# Designing an antibody against a DUF3601 domain-containing protein

The target is a DUF3601 domain-containing protein from a Gammaproteobacteria bacterium: MFNKRRNKPMTNRKLMSEYYKPDGGVAKIYQVVNNLDERDAYYSIVYKDKDGVRIGTEDFPYKSIHYVEDAAENWTLGIKQLLHS

Starting antibody Fv, numbered sequentially along each chain: VH: DVQLQESGPSLVKPSQTLSLTCSVTGDTRLVLSLSWIRKFPGNRLEYMGYVYQSGSAYYNPSLKSRISITRDTSKNQYYLDLNSVTTEDTATYYCANKYGGYWGQGTLVTVSA VL: DIVLTQSPATLSVTPGNSVSLSCRASQSVGNYLHWYQQKSHESPRLLIKFASERESGIPSRFSGSGSGTDFTLSINSVETEDFGMYFCQQSYSSHYTFGGGTKLEIK

Folding the sequences together gives this model.
Amino acid sequence: MFNKRRNKPMTNRKLMSEYYKPDGGVAKIYQVVNNLDERDAYYSIVYKDKDGVRIGTEDFPYKSIHYVEDAAENWTLGIKQLLHS
Amino acid sequence: DVQLQESGPSLVKPSQTLSLTCSVTGDTRLVLSLSWIRKFPGNRLEYMGYVYQSGSAYYNPSLKSRISITRDTSKNQYYLDLNSVTTEDTATYYCANKYGGYWGQGTLVTVSA
Amino acid sequence: DIVLTQSPATLSVTPGNSVSLSCRASQSVGNYLHWYQQKSHESPRLLIKFASERESGIPSRFSGSGSGTDFTLSINSVETEDFGMYFCQQSYSSHYTFGGGTKLEIK
């Protein structure tokens, strides 16, 4: 029954918003749609430092856009720390 | 640095829509989420709602049926529309970023026949 | 709504003395409690965020404490520039609310 092939899903992602730190670091929020089905969508944050280097990514399955935007904003304020340094 | 400034009419008649603009200058990316707050006569503050950078908004439940908070990213402007106003809506209106570090100077709006 | 009750409503103090302002929440707000100052003819200014974190540029004579339902703003050695209104605000629920304020005035 279980498919053991680890096919990467066909994903489209749409940039929803960006939250900047004063130093230029940015949290970019995307809506990610697996296999072109919006009902199978989730939000993801891509974190970049002031030099544009990706320093982390965080997926938020089953979370509202408000939850995810709050998380990005909290990161820019220093309240939220990334889990993987 | 970021600067916020409210603009719009100072006098609105009952039953009309109150429309205000918050203009953002300076490092406009640092606004983050934008809020509208009002101060009634007698020094009572009310949080009206806020809009995220995605354009999604949260509204105070007591205002939800008649409030709209929106933004135009190309103009770095945020808007408050409050429908069907009464004299109870007379207040000084502020825009501020959601965490409260940047505030506009405020604009007094009087609702009077 | 989460109701924030500030006391006293008015506090008269001689400059140089220290004061404490109280904010009590109708339910726990964790540390999601913030303090603002508003002087006459000015916009509110954020002093303390998340119960105890001083905002950048705020003098060290301002400090915040508490969690849950009982919060205190302390001002050590009040200066003449400190007179005005003080408000607490919670961000625990999506429906943010303010307290009724405490007026700090010269004795």
């Amino acid at each position: 029954m279980f498919n053991k092939r680890r096919n990467k899903p066909m994903t489209n992602r749409k940039l929803m918003s960006e939250y900047y730190k004063p130093d230029g670091g940015v949290a970019k929020i995307y809506q990610v749609v697996n296999n072109l089905d919006e009902r199978d969508a989730y939000y993801s944050i891509v974190y970049k430092d002031k030099d544009g280097v990706r320093i982390g990514t965080e997926d938020f399955p089953y979370k509202s856009i408000h939850y995810v935007e709050d998380a990005a904003e909290n990161w820019t304020l220093g309240i939220k720390q990334l889990l993987h340094s | 640095d970021v600067q916020l400034q409210e603009s719009g009419p100072s006098l609105v008649k009952p039953s009309q829509t109150l429309s205000l603009t918050c203009s953002v200058t300076g490092d406009t990316r640092l606004v983050l989420s934008l809020s509208w707050i009002r101060k009634f006569p007698g020094n009572r503050l009310e949080y009206m709602g806020y809009v995220y950078q995605s354009g999604s908004a949260y509204y105070n439940p007591s205002l939800k049926s008649r409030i709209s908070i929106t933004r135009d990213t190309s103009k770095n402007q945020y808007y408050l529309d409050l429908n069907s106003v009464t004299t109870e809506d007379t207040a000084t209106y502020y825009c501020a970023n959601k965490y409260g570090g940047y505030w506009g100077q405020g604009t007094l709006v009087t609702v009077s026949a | 709504d989460i109701v924030l009750t500030q006391s006293p409503a008015t506090l008269s103090v001689t400059p140089g003395n220290s004061v404490s302002l109280s904010c009590r929440a109708s339910q726990s707000v964790g540390n999601y409690l913030h303090w603002y100052q508003q002087k006459s003819h000015e916009s509110p200014r954020l002093l303390i965020k998340f119960a105890s974190e001083r905002e950048s540029g705020i003098p060290s004579r301002f400090s915040g404490s508490g969690s849950g339902t009982d919060f205190t703003l302390s001002i050590n050695s009040v200066e003449t520039e400190d007179f005005g209104m003080y408000f607490c605000q919670q961000s625990y629920s999506s429906h943010y609310t303010f307290g009724g304020g405490t007026k700090l005035e010269i004795k």

All structures and binding effects here come from computation, not measurement.

## Interface edges and CDR-H1

VH Y58 grazes target H66, and VL F50 rests against target I79. What does VH Y58L + VL F50L do?

Prediction: The pair is expected to hurt badly. No reliable binding pose emerges. Leucine may cover less surface than these rings, but neither edit can be blamed alone.

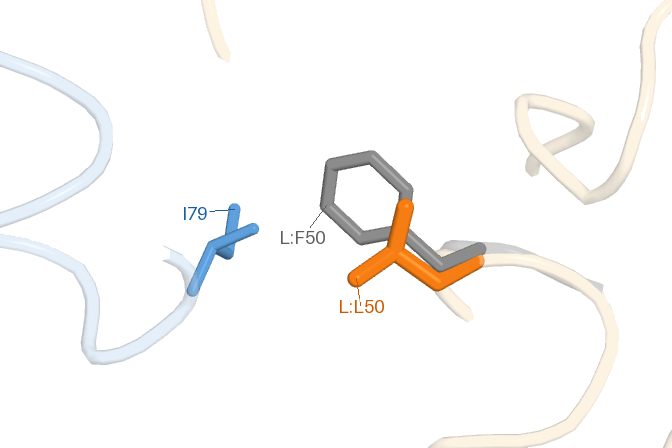
VL F50L beside target I79, overlaid on the earlier design's pose, with the old side chain gray, the new one orange and target residues blue. In every panel, a dashed line is a polar contact in that particular model; the discussion ignores those that don't recur across predictions.

VH L32 lies against target Y19 and E73. How does VH L32H fare?

Prediction: It is expected to help, and this design becomes the incumbent. Histidine keeps both contacts, reaches target T76 and hydrogen-bonds to the target Y20 backbone, although VH S33 loses its backbone bond to target E73. A ring that both packs and hydrogen-bonds probably suits this partly polar spot.

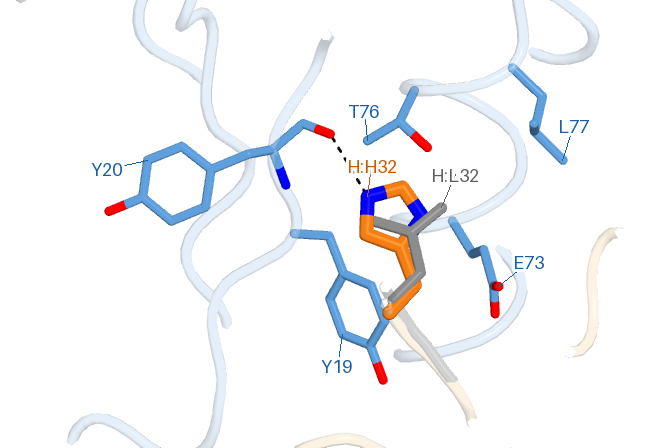
VH L32H with target Y19, Y20, E73, T76 and L77.

VH Y52 contacts target H66, E69 and D70, hydrogen-bonding to the last. VH Y58 brushes target H66, while VL Y32 has no stable contact. What about VH Y52H + VH Y58F + VL Y32F?

Prediction: This combination is predicted to be very harmful, with no dependable pose. Losing the reach and hydroxyl of VH Y52 is a plausible, unisolated cause.

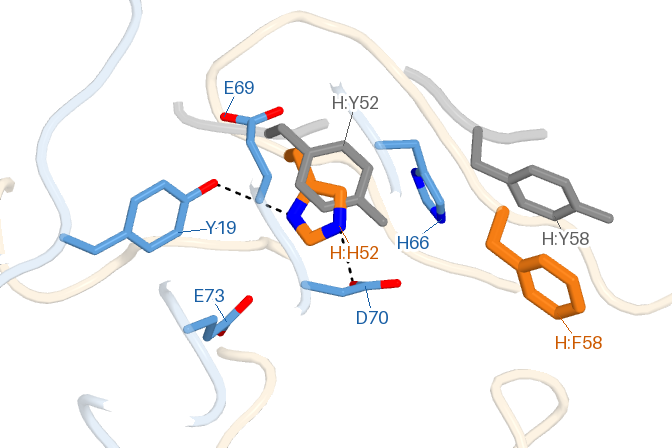
VH Y52H + VH Y58F with target Y19, H66, E69, D70 and E73.

## Facing the target's acidic helix

VH S33 hydrogen-bonds to target E73. What happens with VH S33W?

Prediction: This single edit is expected to hurt severely. The complex cannot be modelled with confidence. Tryptophan removes the hydroxyl and probably crowds a site suited to a small residue.

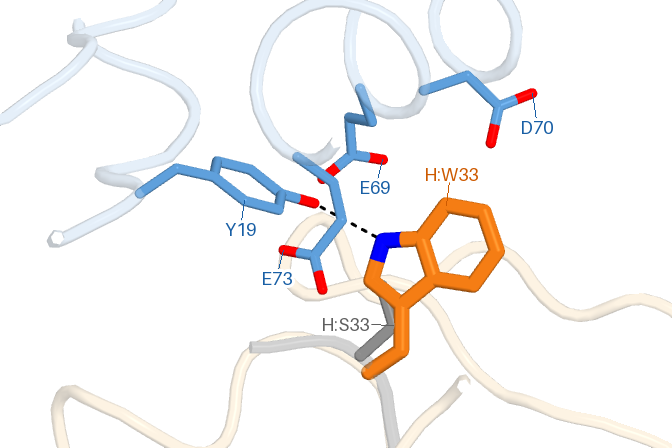
VH S33W with target Y19, E69, D70 and E73.

VH R29 leans on target Y20, VH S33 bonds to target E73, and VH Y99 meets target L77. How does VH R29K + VH S33Y + VH Y99L compare?

Prediction: The set is predicted to be strongly harmful. VH K29 and L99 keep their partners, and VH Y33 adds hydrogen bonds to target E69 and D70. However, VH Q53 loses its backbone bond to target Y19, and VH K98 its salt bridge to target E73. Bulk at VH 33 may disturb its neighbors.

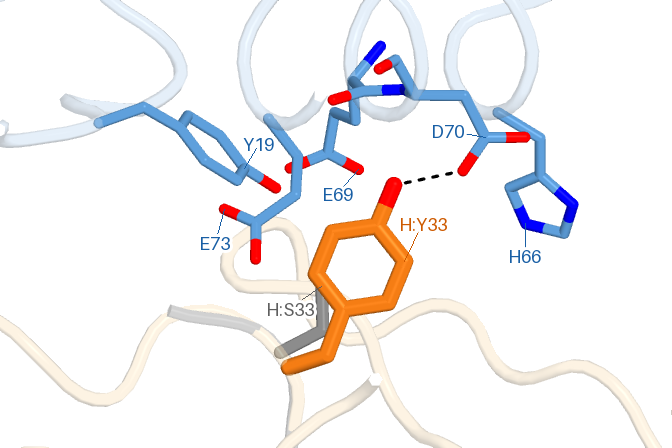
VH S33Y with target Y19, H66, E69, D70 and E73.

VH V31 has no lasting contact, VH Q53 packs against target Y19 and forms a backbone hydrogen bond with it, and VH A57 skims target H66. What comes of VH V31Q + VH Q53N + VH A57S?

Prediction: Together they are expected to help, and all three enter the incumbent. VH N53 adds a hydrogen bond to the target E18 backbone, while VH Q31 and S57 gain nothing. VH H32 now packs against target Y20, though VH K98 loses its salt bridge to target E73. The shorter amide may fit the target strand better, but its contribution is not isolated.

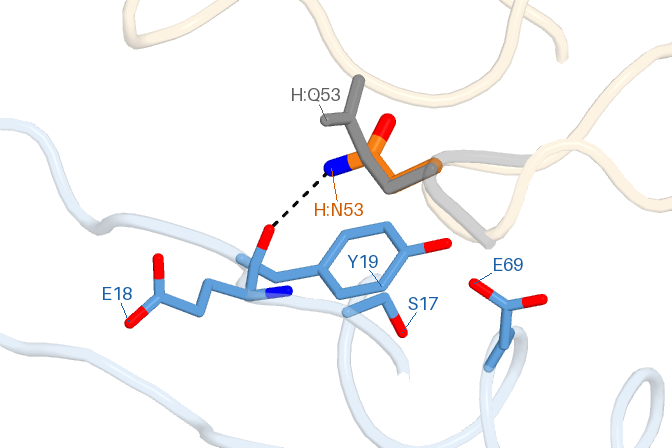
VH Q53N with target S17, E18, Y19 and E69.

VH Y52 spans target H66, E69 and D70, VH S54 hydrogen-bonds to target E69, and VH S57 grazes target H66. What is the effect of VH Y52I + VH S54E + VH S57T?

Prediction: A heavily harmful effect is predicted, and no credible pose remains. Isoleucine cannot replace tyrosine's hydrogen bond to target D70, and glutamate would probably repel target E69.

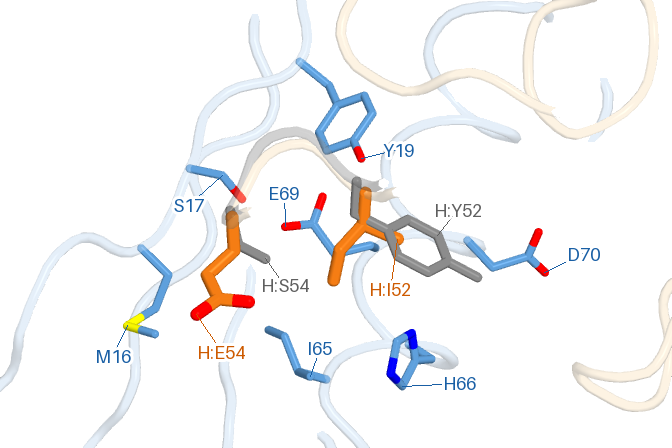
VH Y52I + VH S54E with target M16, S17, Y19, I65, H66, E69 and D70.

## CDR-H1 and CDR-H3

VH R29 sits against target Y20, and VH Y99 against target L77. What does VH R29F + VH Y99W bring?

Prediction: These rings are expected to hurt greatly. VH W99 still meets target L77 and VH K98 regains its salt bridge to target E73, but VH F29 hardly reaches target Y20. VH H32 loses its hold on target Y19 and Y20, suggesting that CDR-H1 shifts away from the strand.

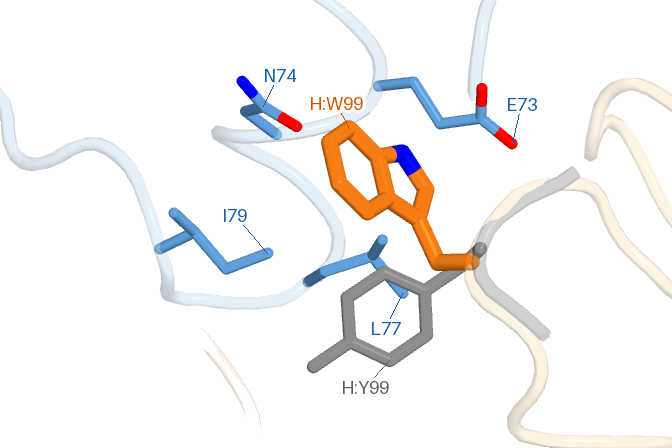
VH Y99W with target E73, N74, L77 and I79.

In the incumbent, VH S33 bonds to target E73 through both side chain and backbone, and VH Y58 lightly touches target H66. How about VH S33L + VH Y58I?

Prediction: The design is predicted to be very harmful to binding. VH L33 packs against target E73 without either hydrogen bond, and VH I58 settles against target H66. Nonpolar contact seems a poor substitute for bonding to a carboxylate.

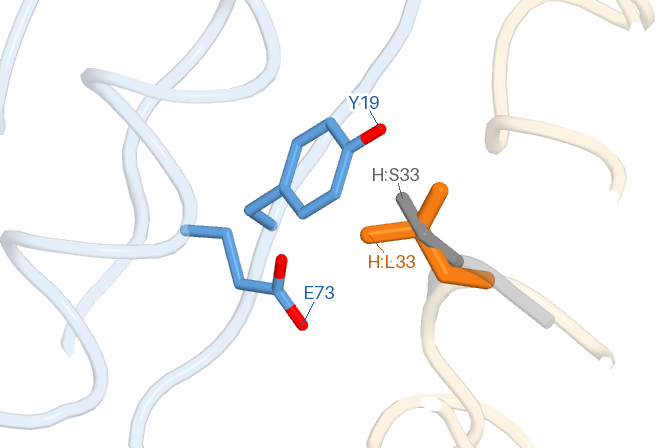
VH S33L with target Y19 and E73.

VH L30 covers target Y20 and P22, and VH S33 hydrogen-bonds to target E73. What follows from VH L30I + VH S33R?

Prediction: The two edits are expected to hurt sharply. VH R33 forms salt bridges with target D70 and E73, yet VH I30 only skims target Y20, K21 and P22, and VH H32 stops packing against target Y20. Complementary charge apparently cannot offset a looser fit.

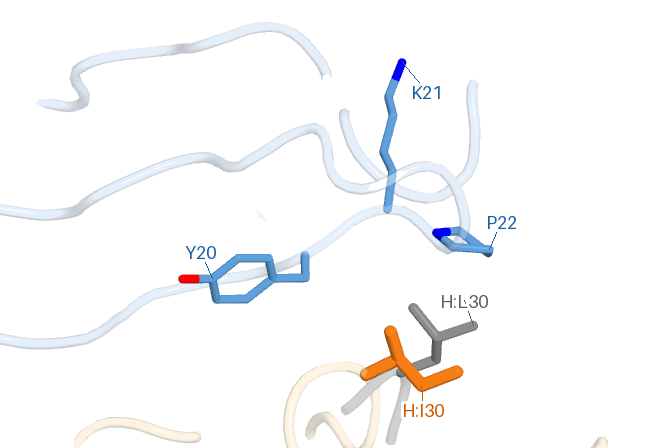
VH L30I with target Y20, K21 and P22.

Neither VH G101 nor VL Y32 touches the target consistently. What does VH G101S + VL Y32H change?

Prediction: The pair is predicted to be helpful, and both edits join the incumbent. Neither new residue makes a stable contact, but VH K98 gains packing against target D70, E73 and L77. The effect may be indirect, through the shape of CDR-H3.

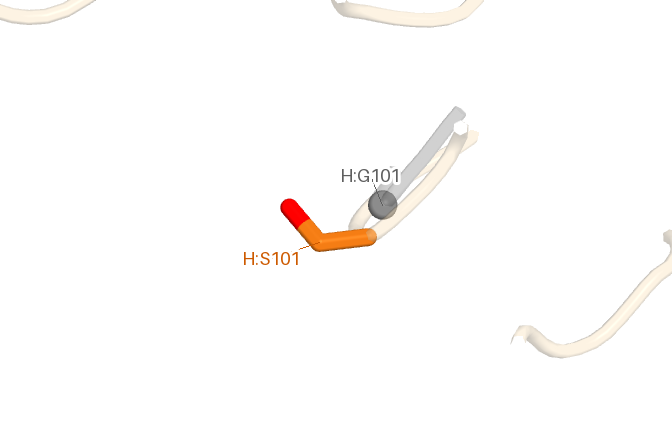
VH G101S, with no target residue close enough to draw.

VH L30 contacts target Y20 and P22, and VH S54 bonds to target E69. VH Y99 now lies along target N74, L77 and I79, hydrogen-bonding to the first. How does VH L30D + VH S54T + VH Y99K turn out?

Prediction: It is expected to hurt severely, and no trustworthy pose is found. Putting charges against two largely nonpolar patches is a likely reason.

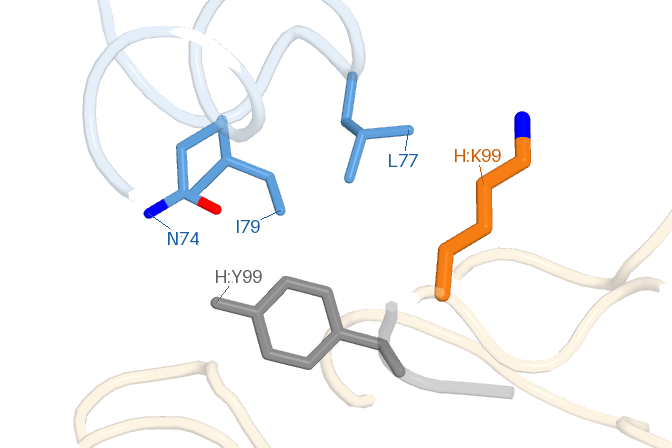
VH Y99K with target N74, L77 and I79.

## Along the target strand

VH R29 touches target Y20, VH N53 hydrogen-bonds to target E18, Y19 and E69, and VH Y58 brushes target H66. What about VH R29Y + VH N53Y + VH Y58E?

Prediction: The trio is predicted to be highly harmful, leaving the pose unresolved. Tyrosine may be too large for the niche at VH 53, though either other edit could contribute.

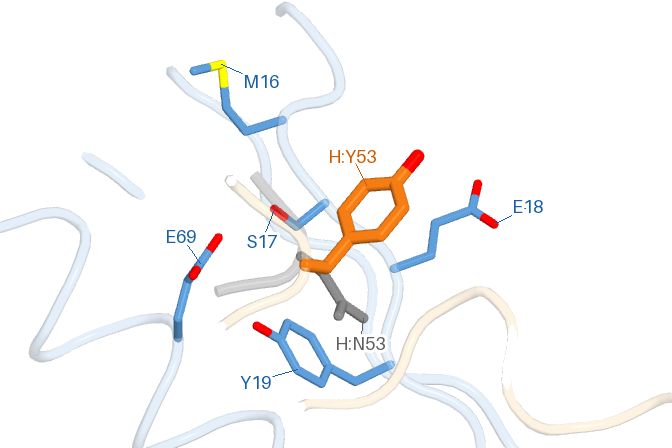
VH N53Y with target M16, S17, E18, Y19 and E69.

VH L30 meets target Y20 and P22, VH H32 contacts target Y19, Y20 and E73, and VH N53 bonds to target E18, Y19 and E69. Where does VH L30S + VH H32N + VH N53Q lead?

Prediction: These edits are expected to hurt, though not drastically. VH S30 and N32 both lose packing against target Y20, although VH N32 keeps the bond to its backbone. VH Q53 drops the bonds to target E18 and E69, and VH K98 leaves target L77. A thinner grip on the strand probably contributes.

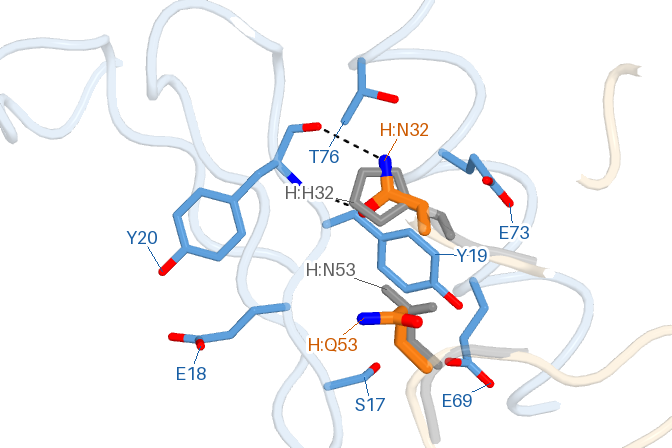
VH H32N + VH N53Q with target S17, E18, Y19, Y20, E69, E73 and T76.

VH R29 rests on target Y20, and VH S54 bonds to target E69 through side chain and backbone. What does VH R29K + VH S54I do?

Prediction: A large harmful effect is predicted. VH K29 keeps its contact, and VH I54 packs against target M16, I65 and E69 but retains only the backbone bond. VH K98 loses packing with target D70 and L77, and VH Y99 with target N74. The missing hydroxyl and added bulk may unsettle the interface.

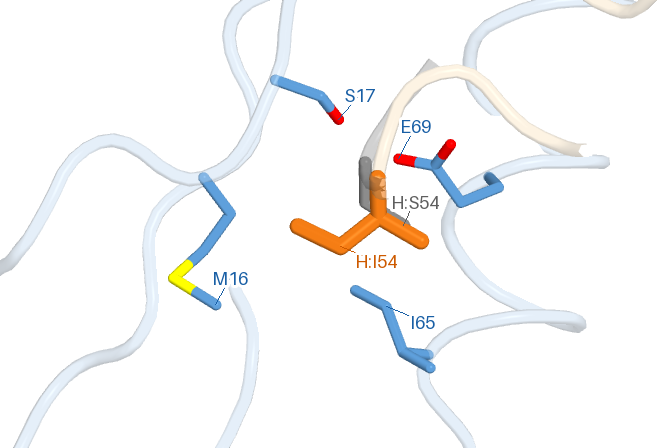
VH S54I with target M16, S17, I65 and E69.

## What the target wants

The best design carries VH V31Q + VH L32H + VH Q53N + VH A57S + VH G101S + VL Y32H. It has a confidently modelled interface and is predicted to bind far better than the start.

Its sequence: VH: DVQLQESGPSLVKPSQTLSLTCSVTGDTRLQHSLSWIRKFPGNRLEYMGYVYNSGSSYYNPSLKSRISITRDTSKNQYYLDLNSVTTEDTATYYCANKYGSYWGQGTLVTVSA VL: DIVLTQSPATLSVTPGNSVSLSCRASQSVGNHLHWYQQKSHESPRLLIKFASERESGIPSRFSGSGSGTDFTLSINSVETEDFGMYFCQQSYSSHYTFGGGTKLEIK

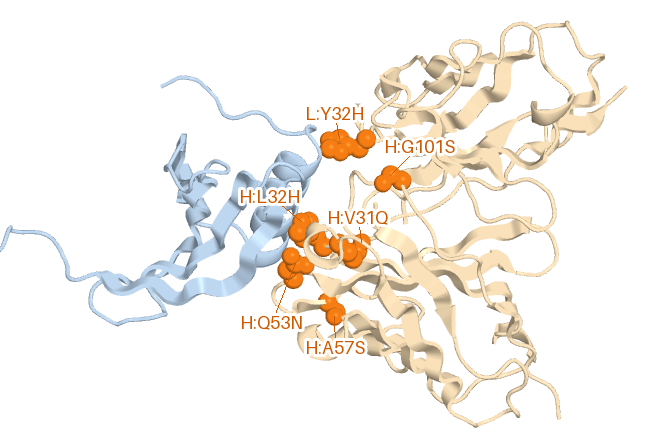
The final complex, with the target pale blue, the binder pale orange and side chains that differ from the start as orange spheres.

Along target E18 to P22, the predictions favor polar side chains that reach the backbone, VH H32 and N53, with packing from VH R29 and L30. On the target helix, they favor hydroxyls: VH S33 for E73, VH S54 for E69, VH Y52 for D70 and VH S56 for H66. VH K98 supplies a positive charge for target D70, while the rings of VH Y99 and VL F50 cover the patch around target L77 and I79.

The predictions argue against enlarging VH S33 or S54, even for extra contacts, and against charges on the nonpolar patches. Every design replacing VH R29, L30, Y52, Y58 or Y99 is also expected to bind worse, but those edits always come with others, so their individual costs remain uncertain.